# Side-chain chemistry of a minibinder for a bacterial nucleotidyltransferase domain

The site on this bacterial nucleotidyltransferase domain-containing protein poses a mixed chemical problem. Phenylalanines offer oily surface to cover, but they share the site with aspartates, glutamates and arginines, whose charges are costly to shield from water without a partner. A helical minibinder of 90 residues must accommodate both. All structures and binding effects described here are computed, not measured.

Target sequence: MNIAKSKIKRRKSSVFRYKVIRKIRERISEYRPDKVYLFGSYARGEADELSDIDLVVIKETGEAFFDRIRHILKILDLNRAVDVLVYTPLEFQEMLQRENAFAEMILEEGILIYGR

Starting binder: MSERQEELVRLYEELQRRASSGDPRFARNREFRAALGELGKLAAILEFLLDTGERVDDDELDRIEAMFDRYVRRYESVTARLRAEERRRR

The predicted pose of the binder on its target:
Amino acid sequence: MNIAKSKIKRRKSSVFRYKVIRKIRERISEYRPDKVYLFGSYARGEADELSDIDLVVIKETGEAFFDRIRHILKILDLNRAVDVLVYTPLEFQEMLQRENAFAEMILEEGILIYGR
Amino acid sequence: MSERQEELVRLYEELQRRASSGDPRFARNREFRAALGELGKLAAILEFLLDTGERVDDDELDRIEAMFDRYVRRYESVTARLRAEERRRR
Repeated sequence: MNIAKSKIKRRKSSVFRYKVIRKIRERISEYRPDKVYLFGSYARGEADELSDIDLVVIKETGEAFFDRIRHILKILDLNRAVDVLVYTPLEFQEMLQRENAFAEMILEEGILIYGR
Repeated sequence: MSERQEELVRLYEELQRRASSGDPRFARNREFRAALGELGKLAAILEFLLDTGERVDDDELDRIEAMFDRYVRRYESVTARLRAEERRRR
């Protein structure tokens, strides 16, 4: 049995105790992203009702950078501060190739809440 | 190059200057890594916009400037606190 799989499953389980995270997962499916990562205070288990919700969405798209963000925020339709970025798979891979600290943090500490 | 693109360049250069290589003593500290991740997020946004030449409007530029102020302030605050903690451990 994989110890790494067990750790990932436990962390995923923990964040889904938050109703807002479950709602995000349900609503984001309309966008049909490849993956959605949760990070920040929610991923660390440090969130409260005032905490921002931090997301990275991986999705093939031709939209301009800020149009992608506006598109997702419309779909989520939350009465909460949501900080979301959308990258294509190739854009995210390029960030990793450049050793971008944010992309590395997402892979190390982000919690996959949608997709594989 | 437009005034907004010039401002993006200035923000990117200032980000690089103020966030010059992280202190290796704190590489495993979660709060430091989170702050560094936020700076990396901003760097990635600026790099994308500068590489593509995608135009930003005033509201989008204001948002980027707010991110800069927030993330740099946090990075510097966390770094200062951790350095003070290191001095007390002697």

Each round alters the running best, initially the starting binder. Swaps are always in the binder, and target residues are identified as such.

## Round 1: tyrosine in place of Arg33, phenylalanine in place of Glu54, leucine in place of Glu60

These swaps are predicted to weaken binding greatly. Before them, Arg33 pairs with target Glu108 and Glu109, Glu54 hydrogen-bonds to the backbone of target Phe65, and Glu60 pairs with target Arg70. The uncharged replacements cannot reproduce these interactions, but the variant has no reliable placement, and no swap can be singled out.

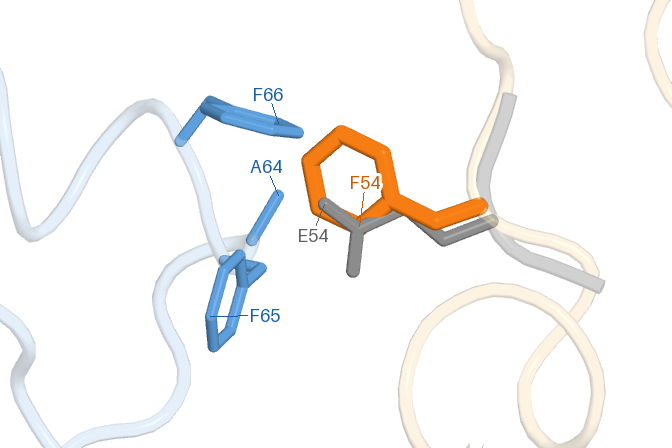
Phenylalanine in place of Glu54 near target Ala64, Phe65 and Phe66, with the variant laid onto the earlier pose (old side chain gray, new orange, target blue). Throughout, dashed lines are the polar contacts of just the one model drawn; the discussion ignores those that don't recur across predictions.

## Round 2: lysine in place of Phe48

The model finds this variant far less likely to bind and cannot position it with confidence. Phe48, in the second helix, rests against target Phe65 and Glu91. Lysine could in principle pair with the glutamate, but losing a flat ring beside the phenylalanine probably matters more.

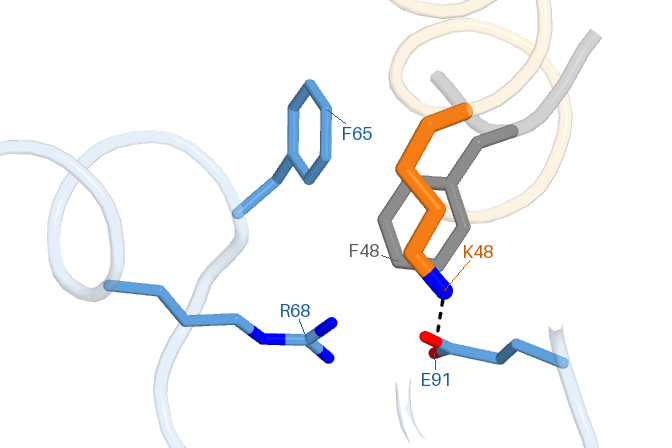
Lysine in place of Phe48, with target Phe65, Arg68 and Glu91.

## Round 3: asparagine in place of Arg33, proline in place of Lys41, threonine in place of Tyr71

The result is a large predicted loss. Asn33 and Thr71 make no lasting target contact, giving up the arginine's salt bridges and the tyrosine's hydrogen bond to target Asp83. Pro41 meets target Phe39 and Phe102 but abandons Asp83 and Leu85. Proline may also distort the second helix, though its share of the loss is unknown.

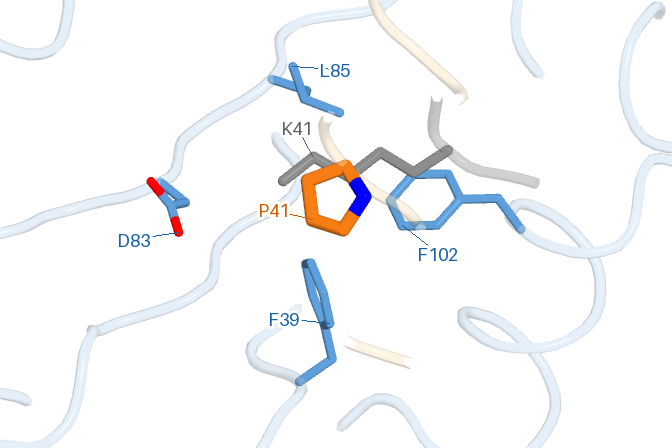
Proline in place of Lys41, with target Phe39, Asp83, Leu85 and Phe102.

## Round 4: lysine in place of Arg33

Predicted binding is essentially unchanged, and the swap is set aside. Lys33 loses the salt bridges to target Glu108 and Glu109, only grazing the latter. Either those links contribute little, or new contacts compensate, such as one between binder Lys41 and target Asp54.

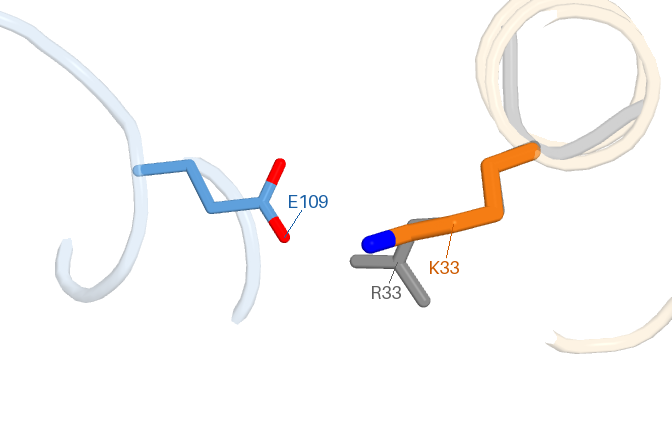
Lysine in place of Arg33 near target Glu109, with the old binder laid onto the new pose.

## Round 5: tryptophan in place of Glu54, Glu60 and Ile64

This variant is predicted to bind far worse, and no dependable complex emerges. Glu54, in a loop, lies against target Ala64 and Phe65, while Glu60 and Ile64, in the third helix, meet target Phe66. The bulky rings may crowd this patch, besides removing the glutamates' polar links.

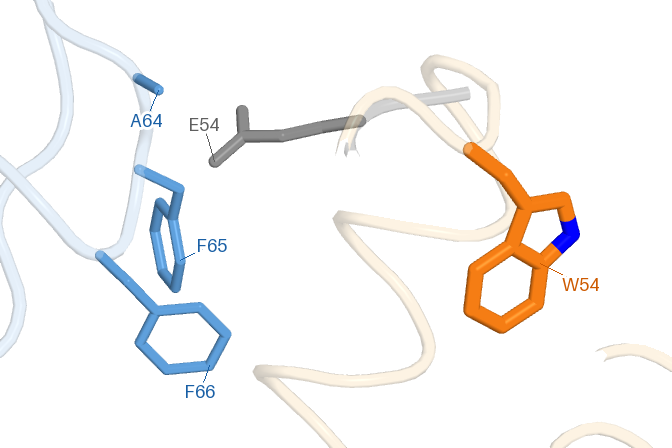
Tryptophan in place of Glu54, with target Ala64, Phe65 and Phe66.

## Round 6: leucine in place of Glu47

The swap makes no clear difference to predicted binding and is not kept. Glu47 only brushes target Arg98, and Leu47 only brushes target Asn100, suggesting a rim position with little at stake.

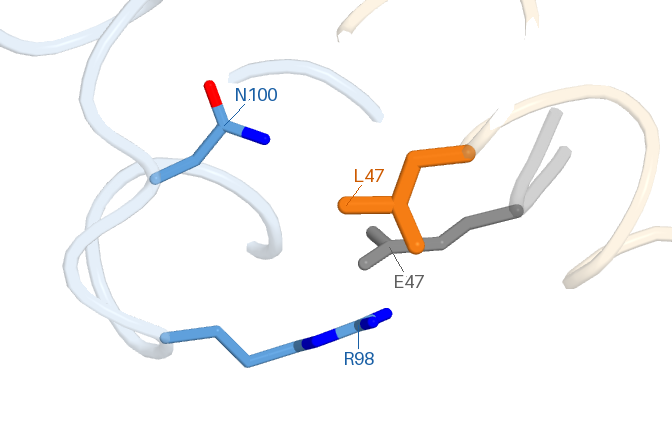
Leucine in place of Glu47, with target Arg98 and Asn100.

## Round 7: phenylalanine in place of Gly37

By the model, binding is about as likely as before, so glycine stays. The ring turns a marginal contact into packing against target Phe39, Phe102 and Met105, while binder Tyr71 loses its hydrogen bond to target Asp83. Covering more oily surface does not guarantee a gain.

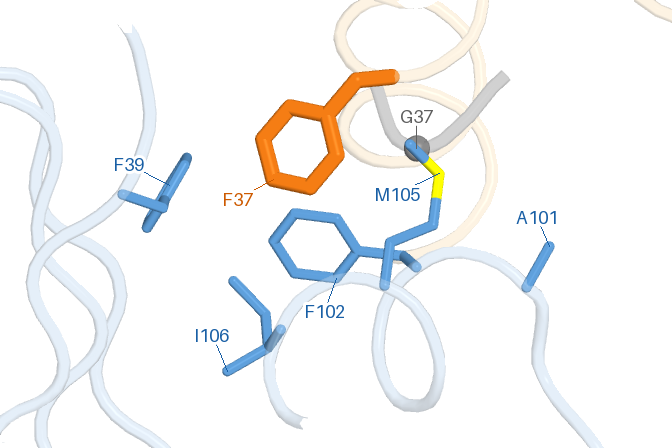
Phenylalanine in place of Gly37, with target Phe39, Ala101, Phe102, Met105 and Ile106.

## Round 8: tyrosine in place of Phe48

Predicted binding holds level, and the starting binder remains the running best. Tyr48 preserves the contacts with target Phe65 and Glu91 and adds a hydrogen bond to target Arg68, although binder Tyr71 again loses its own. Set beside round 2, this suggests that the ring matters more than the hydroxyl.

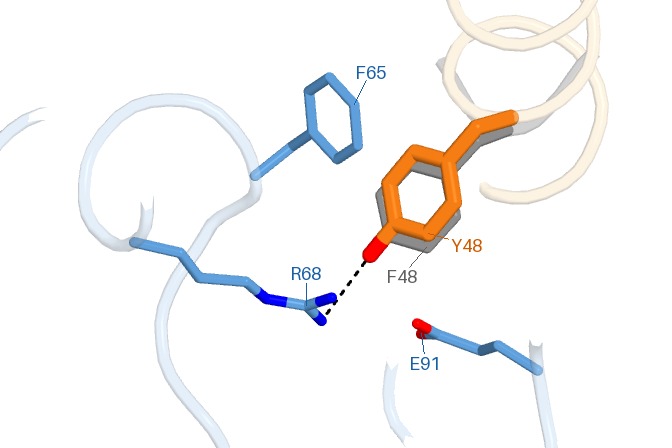
Tyrosine in place of Phe48, with target Phe65, Arg68 and Glu91.

## Round 9: valine in place of Ile45 and Glu54

Together these swaps are predicted to weaken binding sharply, leaving the binder's position uncertain. Ile45 ordinarily lies against target Phe65 and Leu85, and valine shortens its reach. At position 54, valine has no polar group to offer the backbone of target Phe65. Either swap could be responsible.

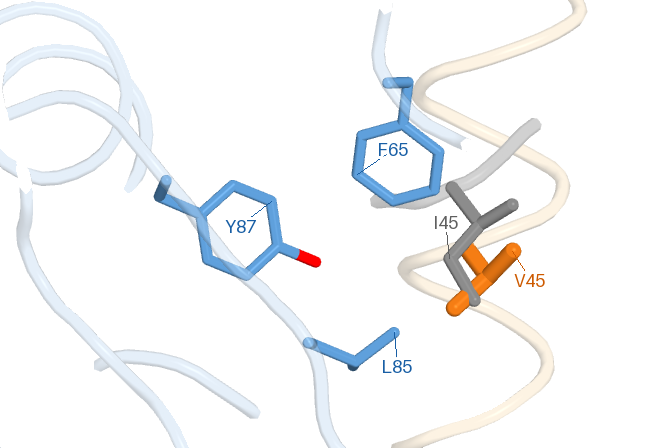
Valine in place of Ile45, with target Phe65, Leu85 and Tyr87.

## Round 10: lysine in place of Glu38, histidine in place of Phe48, leucine in place of Arg63

The combination is a predicted gain and becomes the running best. Glu38 has no lasting partner, whereas Lys38 forms salt bridges with target Asp52, Asp54 and Asp83. His48 keeps a ring against target Phe65 but loses Glu91. Leu63 removes a positive charge near target Arg70. Better charge matching is a plausible explanation, although no swap is tested alone.

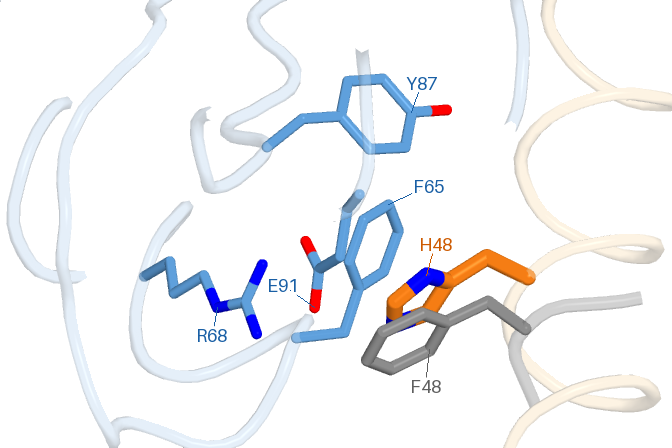
Histidine in place of Phe48, with target Phe65, Arg68, Tyr87 and Glu91.

## Round 11: glutamate in place of His48, glutamine in place of Leu49

The model rates binding far less likely and settles on no trustworthy arrangement. His48 and Leu49 cover target Phe65 and Phe66, respectively. Flexible polar side chains probably make poor partners for these rings, and Glu48 may also be repelled by target Glu91.

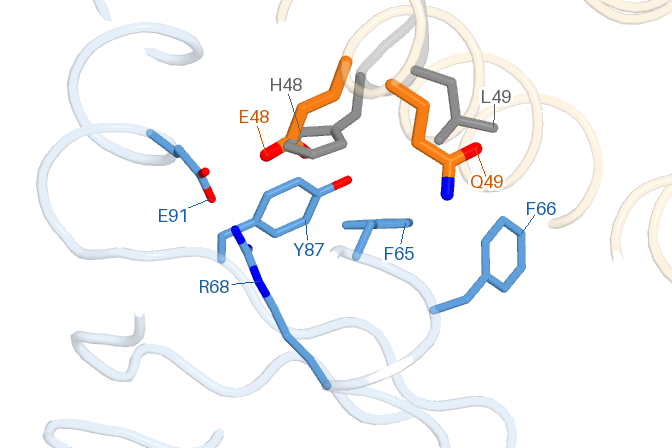
Glutamate in place of His48 and glutamine in place of Leu49, laid onto the earlier pose, with target Phe65, Phe66, Arg68, Tyr87 and Glu91.

## Round 12: serine in place of Arg30

The prediction hardly moves, and arginine is retained. Arg30 lies against target Glu46 and hydrogen-bonds to its backbone, whereas the shorter serine scarcely reaches it. The link may be dispensable, or offset as binder Arg33 regains a salt bridge to target Glu109.

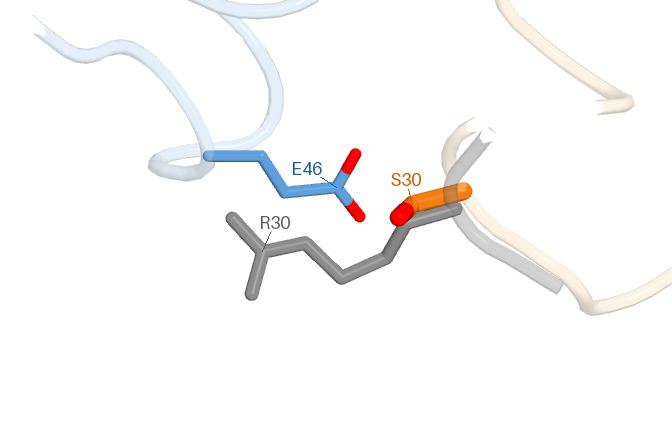
Serine in place of Arg30, with target Glu46.

## Round 13: methionine in place of Lys41

This swap is predicted to strengthen binding and is carried forward. Met41 gives up the salt bridge to target Asp83, yet still lies against that residue and Leu85, and also reaches Phe102. With binder Lys38 already serving the aspartates, a flexible, uncharged chain probably suits this partly oily spot better than another charge.

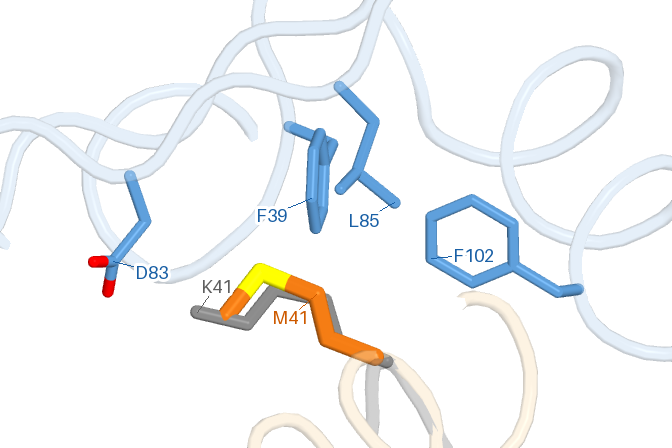
Methionine in place of Lys41, with target Phe39, Asp83, Leu85 and Phe102.

## Round 14: alanine in place of Ile45

Predicted binding stays much the same, and isoleucine remains. Ala45 still meets target Phe65 and Leu85, and binder Leu49 now also reaches Phe65, perhaps compensating. This tolerance hints that losing Glu54 did the damage in round 9, although the surrounding design has changed since then.

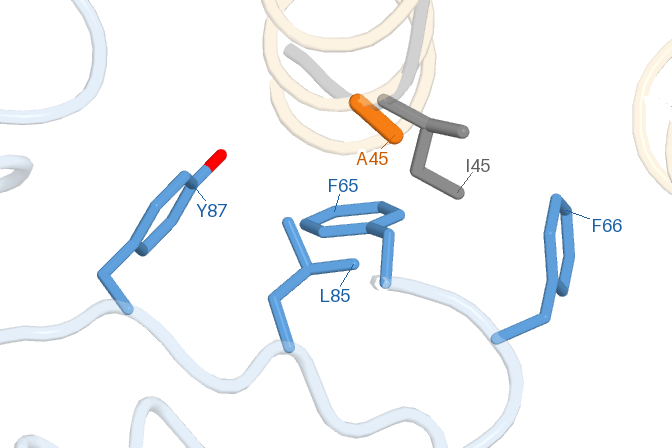
Alanine in place of Ile45, with target Phe65, Phe66, Leu85 and Tyr87.

## Round 15: lysine in place of Arg33, tyrosine in place of Leu49

The variant is predicted to bind better and takes over as the running best. Arg33 by now pairs with target Glu46, close to the like charge of target Arg44, and Lys33 does much the same. Tyr49 spans target Phe65 and Phe66, where leucine meets only Phe66, and binder Ile45 also gains contact with Phe66. Broader aromatic coverage is the likelier cause, though the swaps are made together.

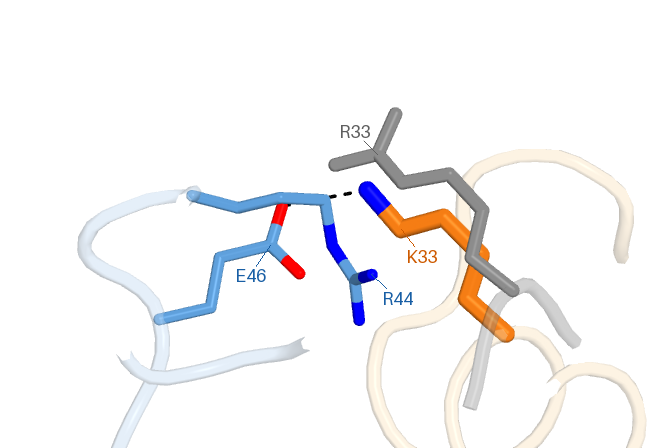
Lysine in place of Arg33, with target Arg44 and Glu46.

## Round 16: glycine in place of Ala34

No appreciable change in binding is predicted, and alanine is kept. Both residues merely skim target Arg44, so the missing methyl group probably costs the interface little.

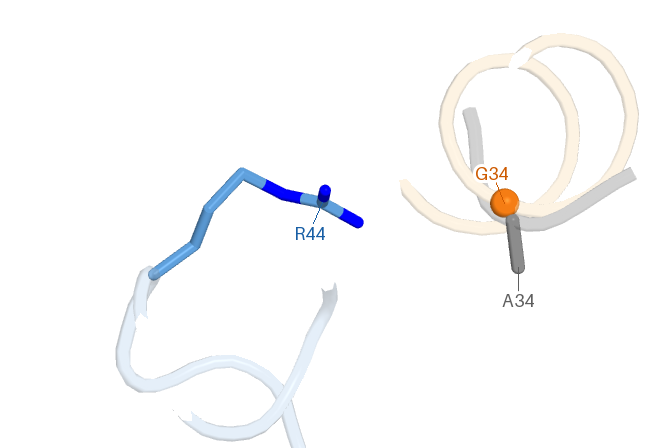
Glycine in place of Ala34, with target Arg44.

## Round 17: alanine in place of Leu15, leucine in place of Tyr49

These swaps bring a predicted loss. Leu49 keeps target Phe66 but releases Phe65, and binder Ile45 withdraws from Phe66. Position 15, in the first helix, has no lasting target contact with either side chain. The result supports a role for tyrosine, although Ala15 could also unsettle the binder's fold.

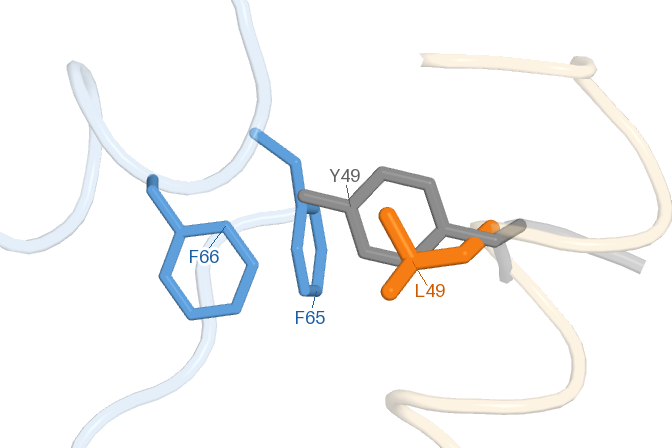
Leucine in place of Tyr49, with target Phe65 and Phe66.

## Round 18: arginine in place of Lys38, phenylalanine in place of Gly40, valine in place of Glu54

Binding is predicted to be much weaker. Arg38 preserves the salt bridges to target Asp52, Asp54 and Asp83, while Phe40 finds no lasting partner. Val54 loses contact with target Ala64 and the hydrogen bond to the backbone of Phe65. Removing Glu54 is again a suspect, though the bulk at position 40 may contribute.

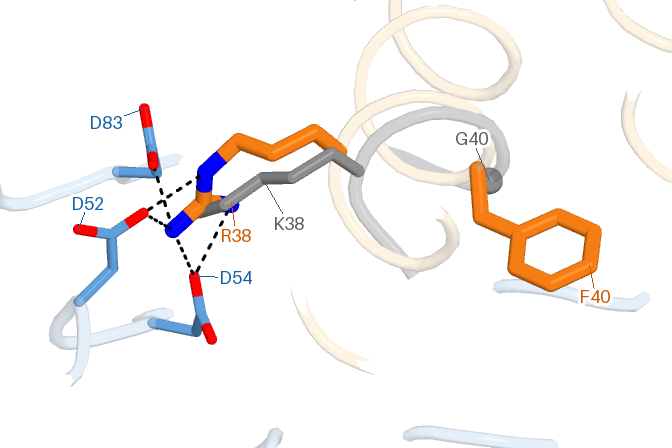
Arginine in place of Lys38 and phenylalanine in place of Gly40, with target Asp52, Asp54 and Asp83.

## Round 19: aspartate in place of Lys38, leucine in place of Tyr49

This pair is less likely to bind, by the model. Asp38 forfeits the lysine's salt bridges and puts a negative charge beside target Asp83, while Leu49 again loses target Phe65. Both changes look unfavorable, and their effects cannot be separated.

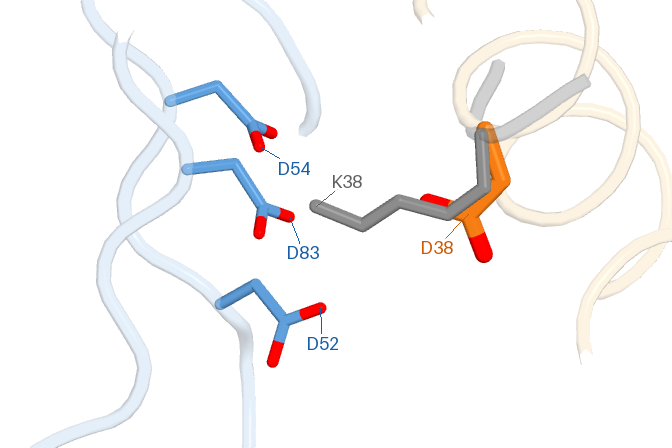
Aspartate in place of Lys38, with target Asp52, Asp54 and Asp83.

## The final design

The overall best is the design from round 15, which differs from the start by Lys33, Lys38, Met41, His48, Tyr49 and Leu63. It is predicted to bind far better than the starting binder, with a confidently modelled interface.

Final binder: MSERQEELVRLYEELQRRASSGDPRFARNREFKAALGKLGMLAAILEHYLDTGERVDDDELDLIEAMFDRYVRRYESVTARLRAEERRRR

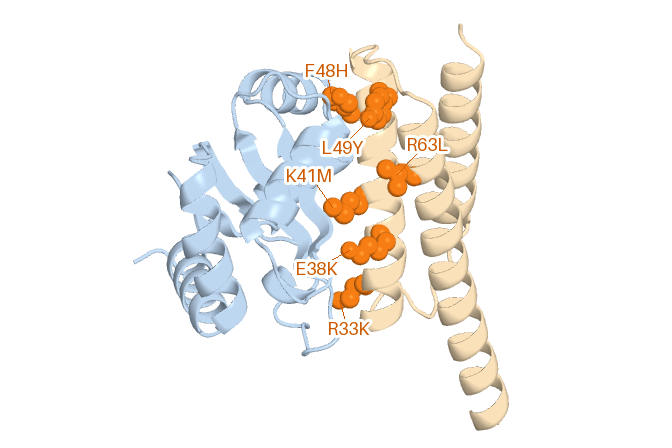
The final complex, with the target pale blue, the binder pale orange and side chains that differ from the start as orange spheres.

## What this target wants from a binder

The predictions favor a second helix that matches each patch of the site in turn. Binder position 38 suits a positive charge facing target Asp52, Asp54 and Asp83. With that charge present, position 41 favors methionine against target Leu85 and the neighboring phenylalanines, the only gain traced to a single swap.

Around target Phe65 and Phe66, the model favors rings: phenylalanine, tyrosine or histidine at binder position 48, and probably tyrosine at 49. Position 45 supports this patch with isoleucine or alanine. Binder Glu54, which hydrogen-bonds to the target backbone, is best retained, since every variant replacing it shows a large predicted loss, though always alongside other swaps. Positions 30, 33, 34, 37 and 47 tolerate the single swaps tried.

The predictions argue against lysine at 48 and, less directly, against an acid at 38, proline at 41, flexible polar residues at both 48 and 49, and tryptophans crowded around target Phe65 and Phe66.